User: What chemical problem does this site on the ribonuclease P protein component pose?

The target sequence is: MSSRSATNAAANDPCSPSSEPSQAFPKSRRLLRRADFQRVYDGGTKIVGPFFLLFVRRREEEGPCRIGLTASRKVGKAVIRNRAKRLVREAVRRHWDSTPDNCDCIVHFRARVREATFAAIEQTLLETLRRARATLKEA

The starting minibinder is: DEDEAEEIIEEAEDELYYIEEHKKEKGYIDKEMLNRLKELLKRLESLDPKGMSDTGYWLKNFLVKDAKELIKEQ

Here is the predicted structure of the unmutated complex.
């Protein structure tokens, strides 16, 4: 059906689409443009977690949080980096309510993320987001 | 050179994390940590921006800013 080959149809992504907007990680919620990454690094606040850094910056445009992901080559080969990205995207999808509105965020993976379980990544995300919201209230 | 710069940036990020955690625990940065912080800053500022990825360069600049602020607070 939607697979690259018919033999993979049952295993292909068509069976796991988000059921509601809240379960999706749509393109509109992603930080994709180079200039947007630069603005967050240039003027954002760094929050340190054991498996990644979270950079957060309040933006002028109103709307839901947008999240970008960066992984250096030191995190590992592509399969390792893609695993880390996939896990963080799932954690974000589960916890959109914890993300700060009107902000752009970057999850910058540390090499140690190779050792992380999903639960550890989820916990790191929640804690760094909590600290980000506290920091934004003080500004 | 590119791989070397990336290595130095990642080492500096780990080192700054270590120094920041010790500051949180102790409430101040002792002389040894301050020296390490100054050396970290020197290494970062010596990096050639050519050959770095965009995100590596932006992270390097952020770490330089962080390090300078910590040094200034002493």
């Amino acid at each position: 059906m939607s697979s690259r080959s018919a033999t993979n149809a049952a295993a292909n992504d068509p069976c796991s689409p988000s059921s509601e907007p809240s379960q999706a990680f749509p393109k509109s919620r992603r930080l994709l443009r180079r200039a947007d990454f630069q603005r967050v690094y240039d003027g954002g606040t760094k929050i340190v977690g054991p498996f990644f850094l979270l950079f957060v910056r309040r933006r002028e445009e109103e709307g839901p949080c947008r999240i970008g992901l960066t992984a250096s080559r030191k995190v590992g080969k592509a399969v390792i980096r893609n695993r880390a990205k996939r896990l963080v995207r799932e954690a974000v999808r589960r916890h959109w309510d914890s993300t700060p509105d009107n902000c752009d965020c970057i999850v910058h993976f540390r090499a140690r993320v190779r050792e992380a379980t999903f639960a550890a990544i989820e916990q790191t995300l929640l804690e760094t987001l909590r600290r980000a919201r506290a920091t934004l209230k003080e500004a | 050179d590119e791989d070397e710069a990336e290595e130095i940036i990642e080492e500096a990020e780990d080192e700054l994390y270590y120094i920041e955690e010790h500051k949180k625990e102790k409430g101040y940065i002792d002389k040894e940590m301050l020296n390490r912080l100054k050396e970290l800053l020197k290494r970062l500022e010596s990096l050639d921006p050519k050959g770095m990825s965009d995100t590596g360069y932006w992270l390097k600049n952020f770490l330089v800013k962080d390090a300078k602020e910590l040094i200034k607070e002493q």

Reply: A binder must cover exposed aromatic and aliphatic side chains while accommodating the arginines and lysines around them. The starting design approaches with its first and third helices. All structures and effects described here are computational predictions for the interface, not measurements.

User: Would you expect glycine 56 to leucine, in helix 3, to loosen the binder's hold?

Reply: No, the predicted hold is unchanged. Neither residue makes steady contact with the target, so the starting sequence remains the working design.

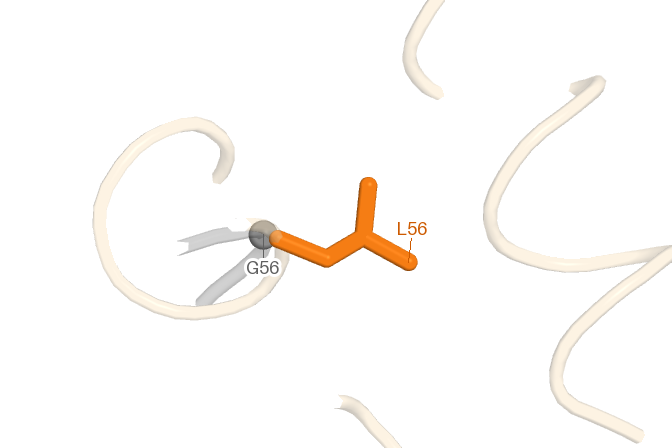
Glycine 56 to leucine, with no target residue nearby; close-ups show old side chains in gray, new ones in orange and target residues in blue. Dashes in these pictures mark polar contacts in a single prediction; the description keeps to bonds found in a majority of the models.

User: Do aspartate 3 to glutamate, glutamate 6 to glutamine and tyrosine 17 to phenylalanine together make a better binder?

Reply: No, a poorer one is predicted. The original helix 1 residues meet target Arg73, Ser72 and Val48, respectively. The variant has no reliable placement, and no single replacement can be blamed.

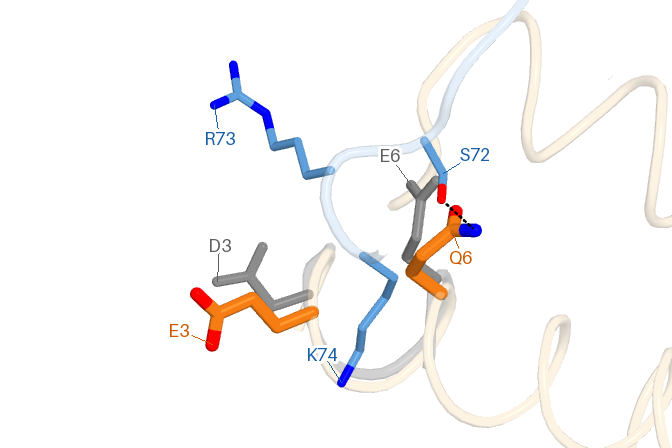
Aspartate 3 to glutamate and glutamate 6 to glutamine, beside target Ser72, Arg73 and Lys74.

User: What is expected from glutamate 13 to isoleucine, in helix 1?

Reply: Binding is likely much improved. Glu13 lies against target Leu53 and forms a salt bridge with Arg110. Isoleucine keeps the leucine contact, probably suiting that nonpolar surface better, while binder Glu10 picks up the bridge. Binder Leu63 also reaches target Lys46. This becomes the working design.

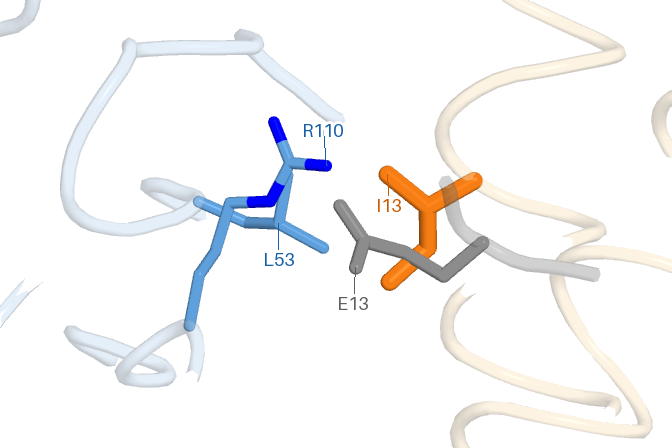
Glutamate 13 to isoleucine, beside target Leu53 and Arg110.

User: Would glutamate 10 to tyrosine loosen the hold?

Reply: Yes, greatly, in the prediction. Tyrosine hydrogen-bonds to target His108 and the Phe109 backbone and rests against Arg110, but forfeits the salt bridge. Neutral contacts apparently cannot replace that charge pair.

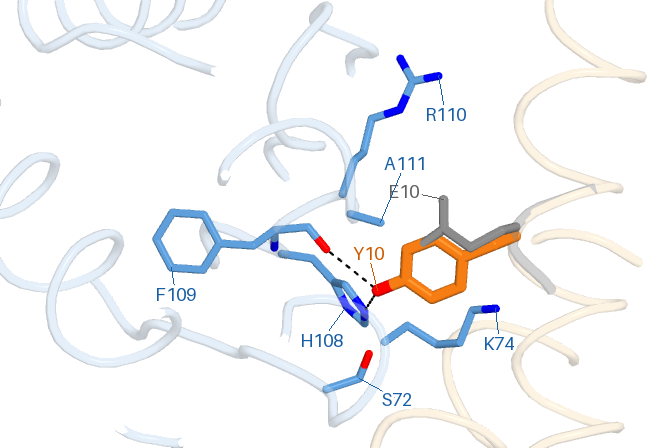
Glutamate 10 to tyrosine, near target His108, Phe109 and Arg110.

User: Is the threonine 55 to serine variant a better binder?

Reply: No, the two are predicted to be on par. Both helix 3 residues touch target Tyr41 and Thr70, suggesting that threonine's methyl group adds little. Threonine stays.

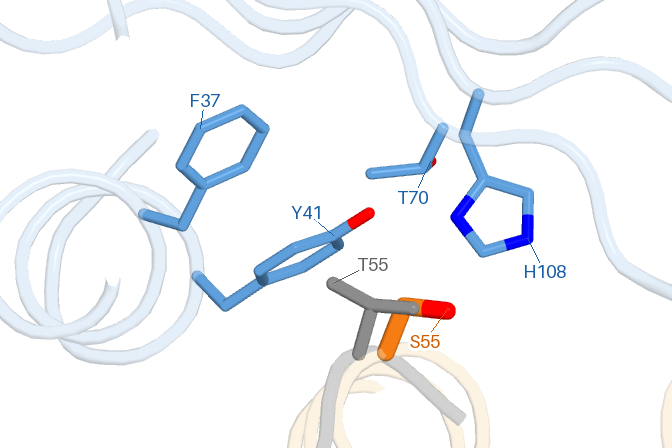
Threonine 55 to serine, near target Tyr41 and Thr70.

User: What should come of isoleucine 19 to alanine, leucine 37 to alanine and glycine 56 to aspartate together?

Reply: Binding is likely comparable. The original residues, one in each helix, make no steady target contact. Neither do the alanines, and Asp56 only grazes target Ser72 and His108. None is carried forward.

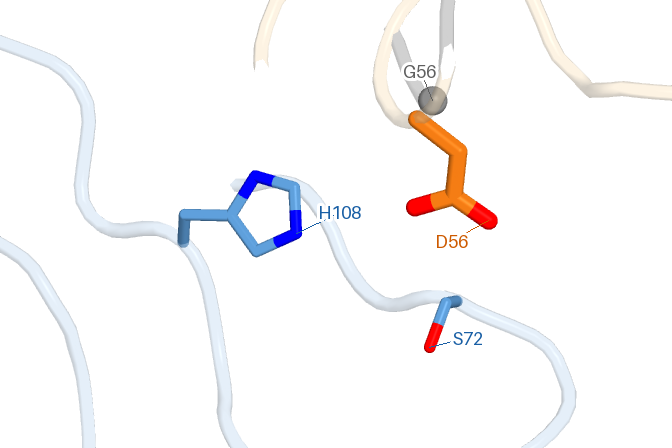
Glycine 56 to aspartate, near target Ser72 and His108.

User: Would glutamate 20 to lysine, in helix 1, weaken the grip?

Reply: Yes, the modelled grip is far weaker. Glu20 only brushes target Lys46, but lysine puts a second positive charge there, and repulsion probably follows. Binder Phe62 also loses contact with target Thr45.

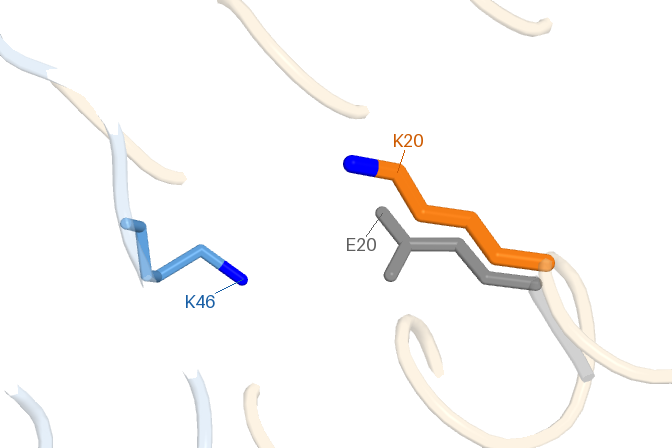
Glutamate 20 to lysine, beside target Lys46.

User: Does tryptophan 58 to glycine, in helix 3, give a better binder?

Reply: No, it is predicted to be poorer. Tryptophan covers target Arg34, Phe37, Gln38 and Tyr41, whereas glycine scarcely reaches Tyr41. Binder Glu10 also loses its salt bridge. New hydrogen bonds from binder Glu6 and Glu10 seemingly cannot offset these losses.

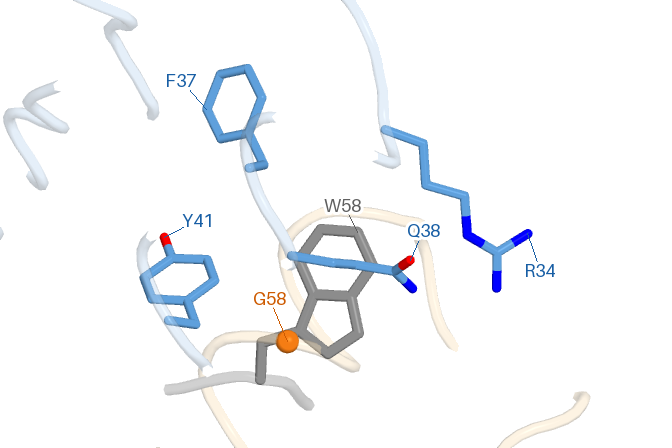
Tryptophan 58 to glycine, facing target Arg34, Phe37, Gln38 and Tyr41.

User: What is the outlook for tryptophan 58 to phenylalanine?

Reply: Binding is likely improved. The smaller ring covers the same target residues and may let the helices settle more favorably. Binder Glu6 gains a salt bridge and a backbone hydrogen bond with target Arg73, and binder Glu10 bonds to target His108, though binder Thr55 and Phe62 shed some packing. Phe58 joins Ile13 in the working design.

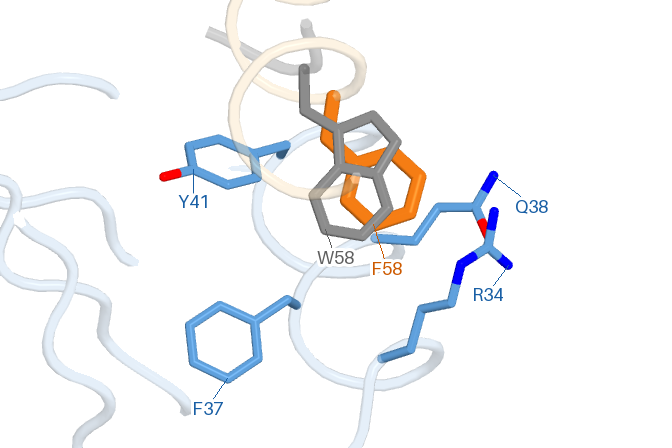
Tryptophan 58 to phenylalanine, facing target Arg34, Phe37, Gln38 and Tyr41.

User: Would you expect threonine 55 to proline to loosen the hold?

Reply: Yes, a large loss is predicted. Thr55 now touches target Phe37 and Thr70, and proline keeps only Thr70. Binder Glu10 also loses its bonds to target His108 and Arg110. Since serine is tolerated, proline's rigid backbone or missing hydroxyl may be responsible.

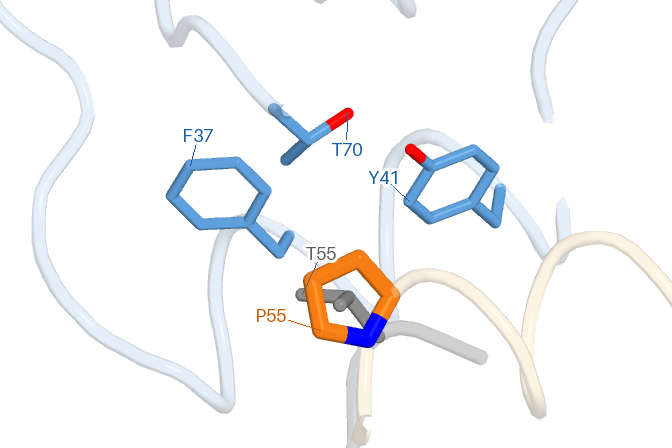
Threonine 55 to proline, near target Phe37, Tyr41 and Thr70.

User: Is the aspartate 14 to tryptophan variant a better binder?

Reply: No, it is predicted to be far poorer. This helix 1 position trades a salt bridge with target Arg110 for packing against it, and binder Glu10 loses its bonds there too. The arginine seems to need acidic partners more than bulk.

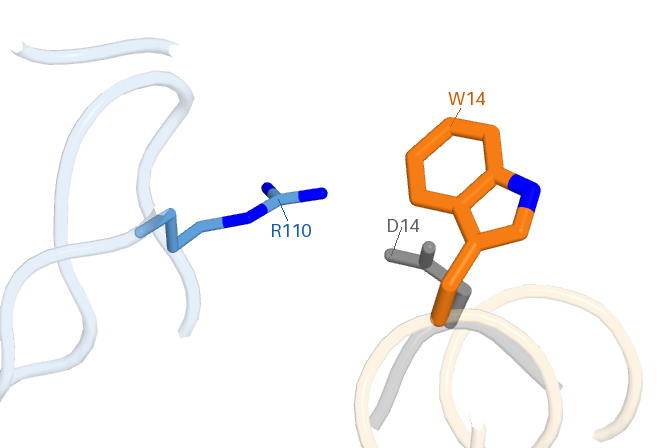
Aspartate 14 to tryptophan, beside target Arg110.

User: What is expected from phenylalanine 58 to serine?

Reply: Binding is likely much impaired. Serine keeps target Gln38 and Tyr41 and hydrogen-bonds to Asp42, but gives up Arg34 and Phe37. As with glycine, a small residue appears to leave too much of this patch uncovered.

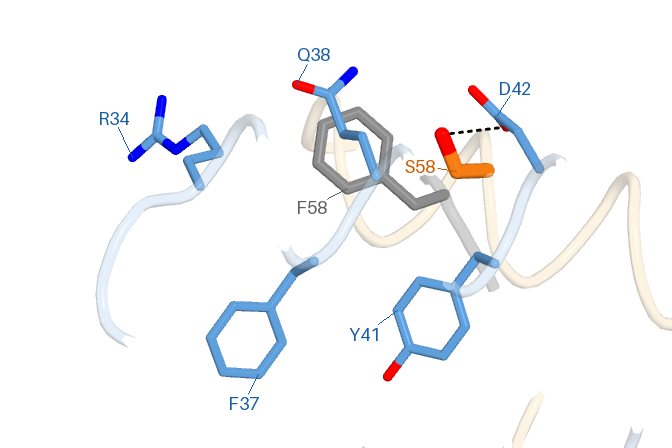
Phenylalanine 58 to serine, near target Arg34, Phe37, Gln38, Tyr41 and Asp42.

User: Would glutamate 10 to arginine, glutamate 20 to valine and leucine 59 to glutamine together loosen the hold?

Reply: Yes, the predicted hold is far looser, with no dependable binding arrangement. In the working design, Glu10 and Glu20 pair with target Arg110 and Lys46, while Leu59 nestles against target Tyr41, Phe55 and His108. Charge reversal, a lost ion pair and added polarity could each contribute.

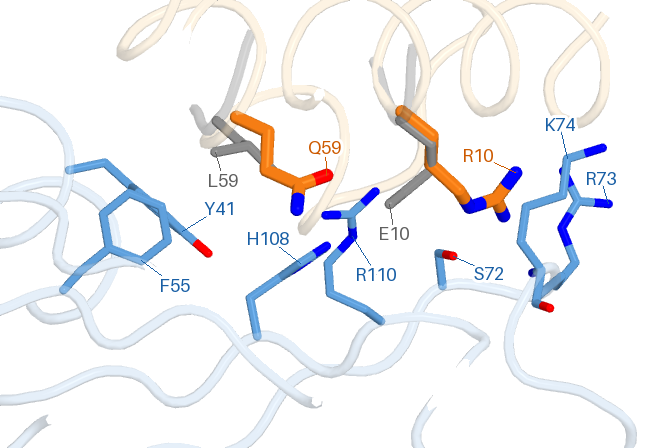
Glutamate 10 to arginine and leucine 59 to glutamine, laid onto the working design's pose near target Tyr41, Phe55, His108 and Arg110.

User: Does glutamate 10 to aspartate make a better binder?

Reply: No, a much poorer one is predicted. Glutamate bonds to target His108 and Arg110, while the shorter aspartate meets Ser72 and Lys74 instead. Taken with the tyrosine variant, this suggests that both charge and reach matter.

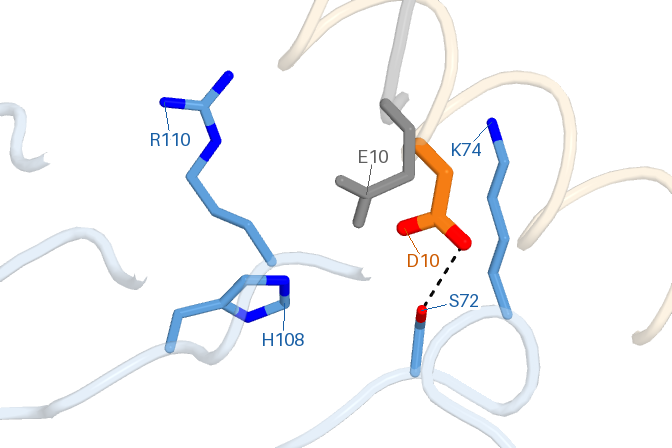
Glutamate 10 to aspartate, among target Ser72, Lys74, His108 and Arg110.

User: What is the outlook for isoleucine 13 to glycine?

Reply: Binding is likely much impaired. Isoleucine sits against target Leu53 and Arg110, and the variant cannot be placed with confidence. Glycine removes that side chain and may also destabilize the helix.

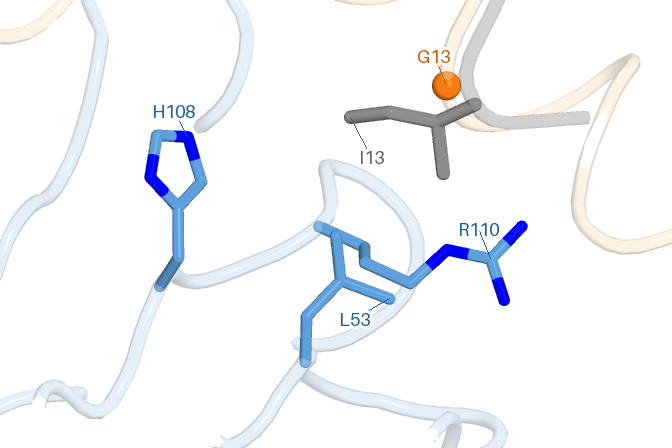
Isoleucine 13 to glycine, near target Leu53, His108 and Arg110.

User: Would glutamate 2 to arginine, lysine 65 to arginine and aspartate 66 to glutamate together loosen the hold?

Reply: No, they are predicted to tighten it. In helix 3, Arg65 keeps lysine's hydrogen bond to the target Asp42 backbone, adds one to the Tyr41 backbone and forms a salt bridge with Asp42. Glu66 preserves the bridge to target Lys46. In helix 1, Arg2 replaces a bridge to target Arg73 with a like-charge contact. Arg65 may outweigh that cost, but no variant separates the three. All are carried forward.

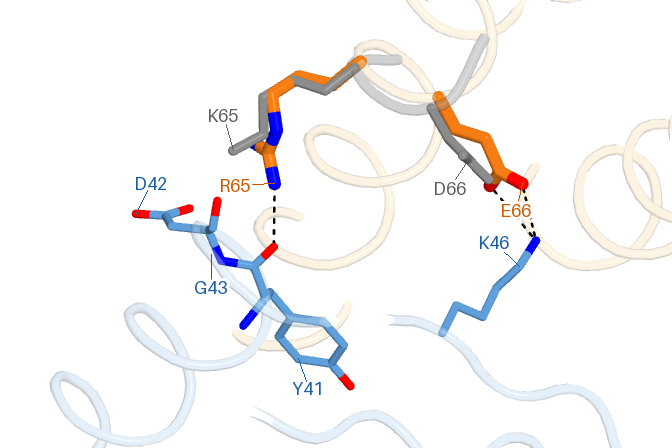
Lysine 65 to arginine and aspartate 66 to glutamate, near target Tyr41, Asp42 and Lys46.

User: Which design comes out best, and what does this target want?

Reply: That last variant, carrying Arg2, Ile13, Phe58, Arg65 and Glu66, is predicted to bind far better than the start.

Its sequence is: DRDEAEEIIEEAIDELYYIEEHKKEKGYIDKEMLNRLKELLKRLESLDPKGMSDTGYFLKNFLVREAKELIKEQ

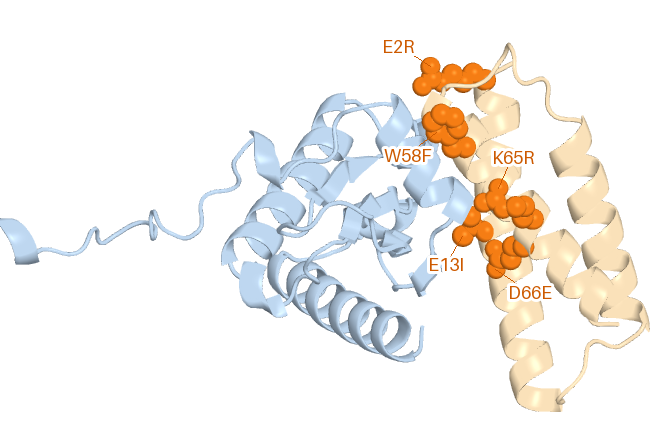
The final complex, with the target pale blue, the binder pale orange and side chains that differ from the start as orange spheres.

The predictions favor nonpolar packing flanked by matched charges. Binder position 13 suits a hydrophobic side chain against target Leu53, and position 58 an aromatic ring, preferably phenylalanine, against target Phe37 and Tyr41. Binder Leu59 and Phe62 extend that packing to target Phe55, though neither is varied alone.

Around target Arg110, the predictions favor glutamate at binder position 10 and aspartate at 14. Other binder acids meet target Arg34, Lys46, Arg73 and Lys74, and arginine at binder position 65 plausibly suits target Asp42.

The binder choices to avoid are glycine at 13, small residues at 58, proline at 55, lysine at 20, and shortening Glu10 or trading either acidic partner of target Arg110 for an aromatic ring.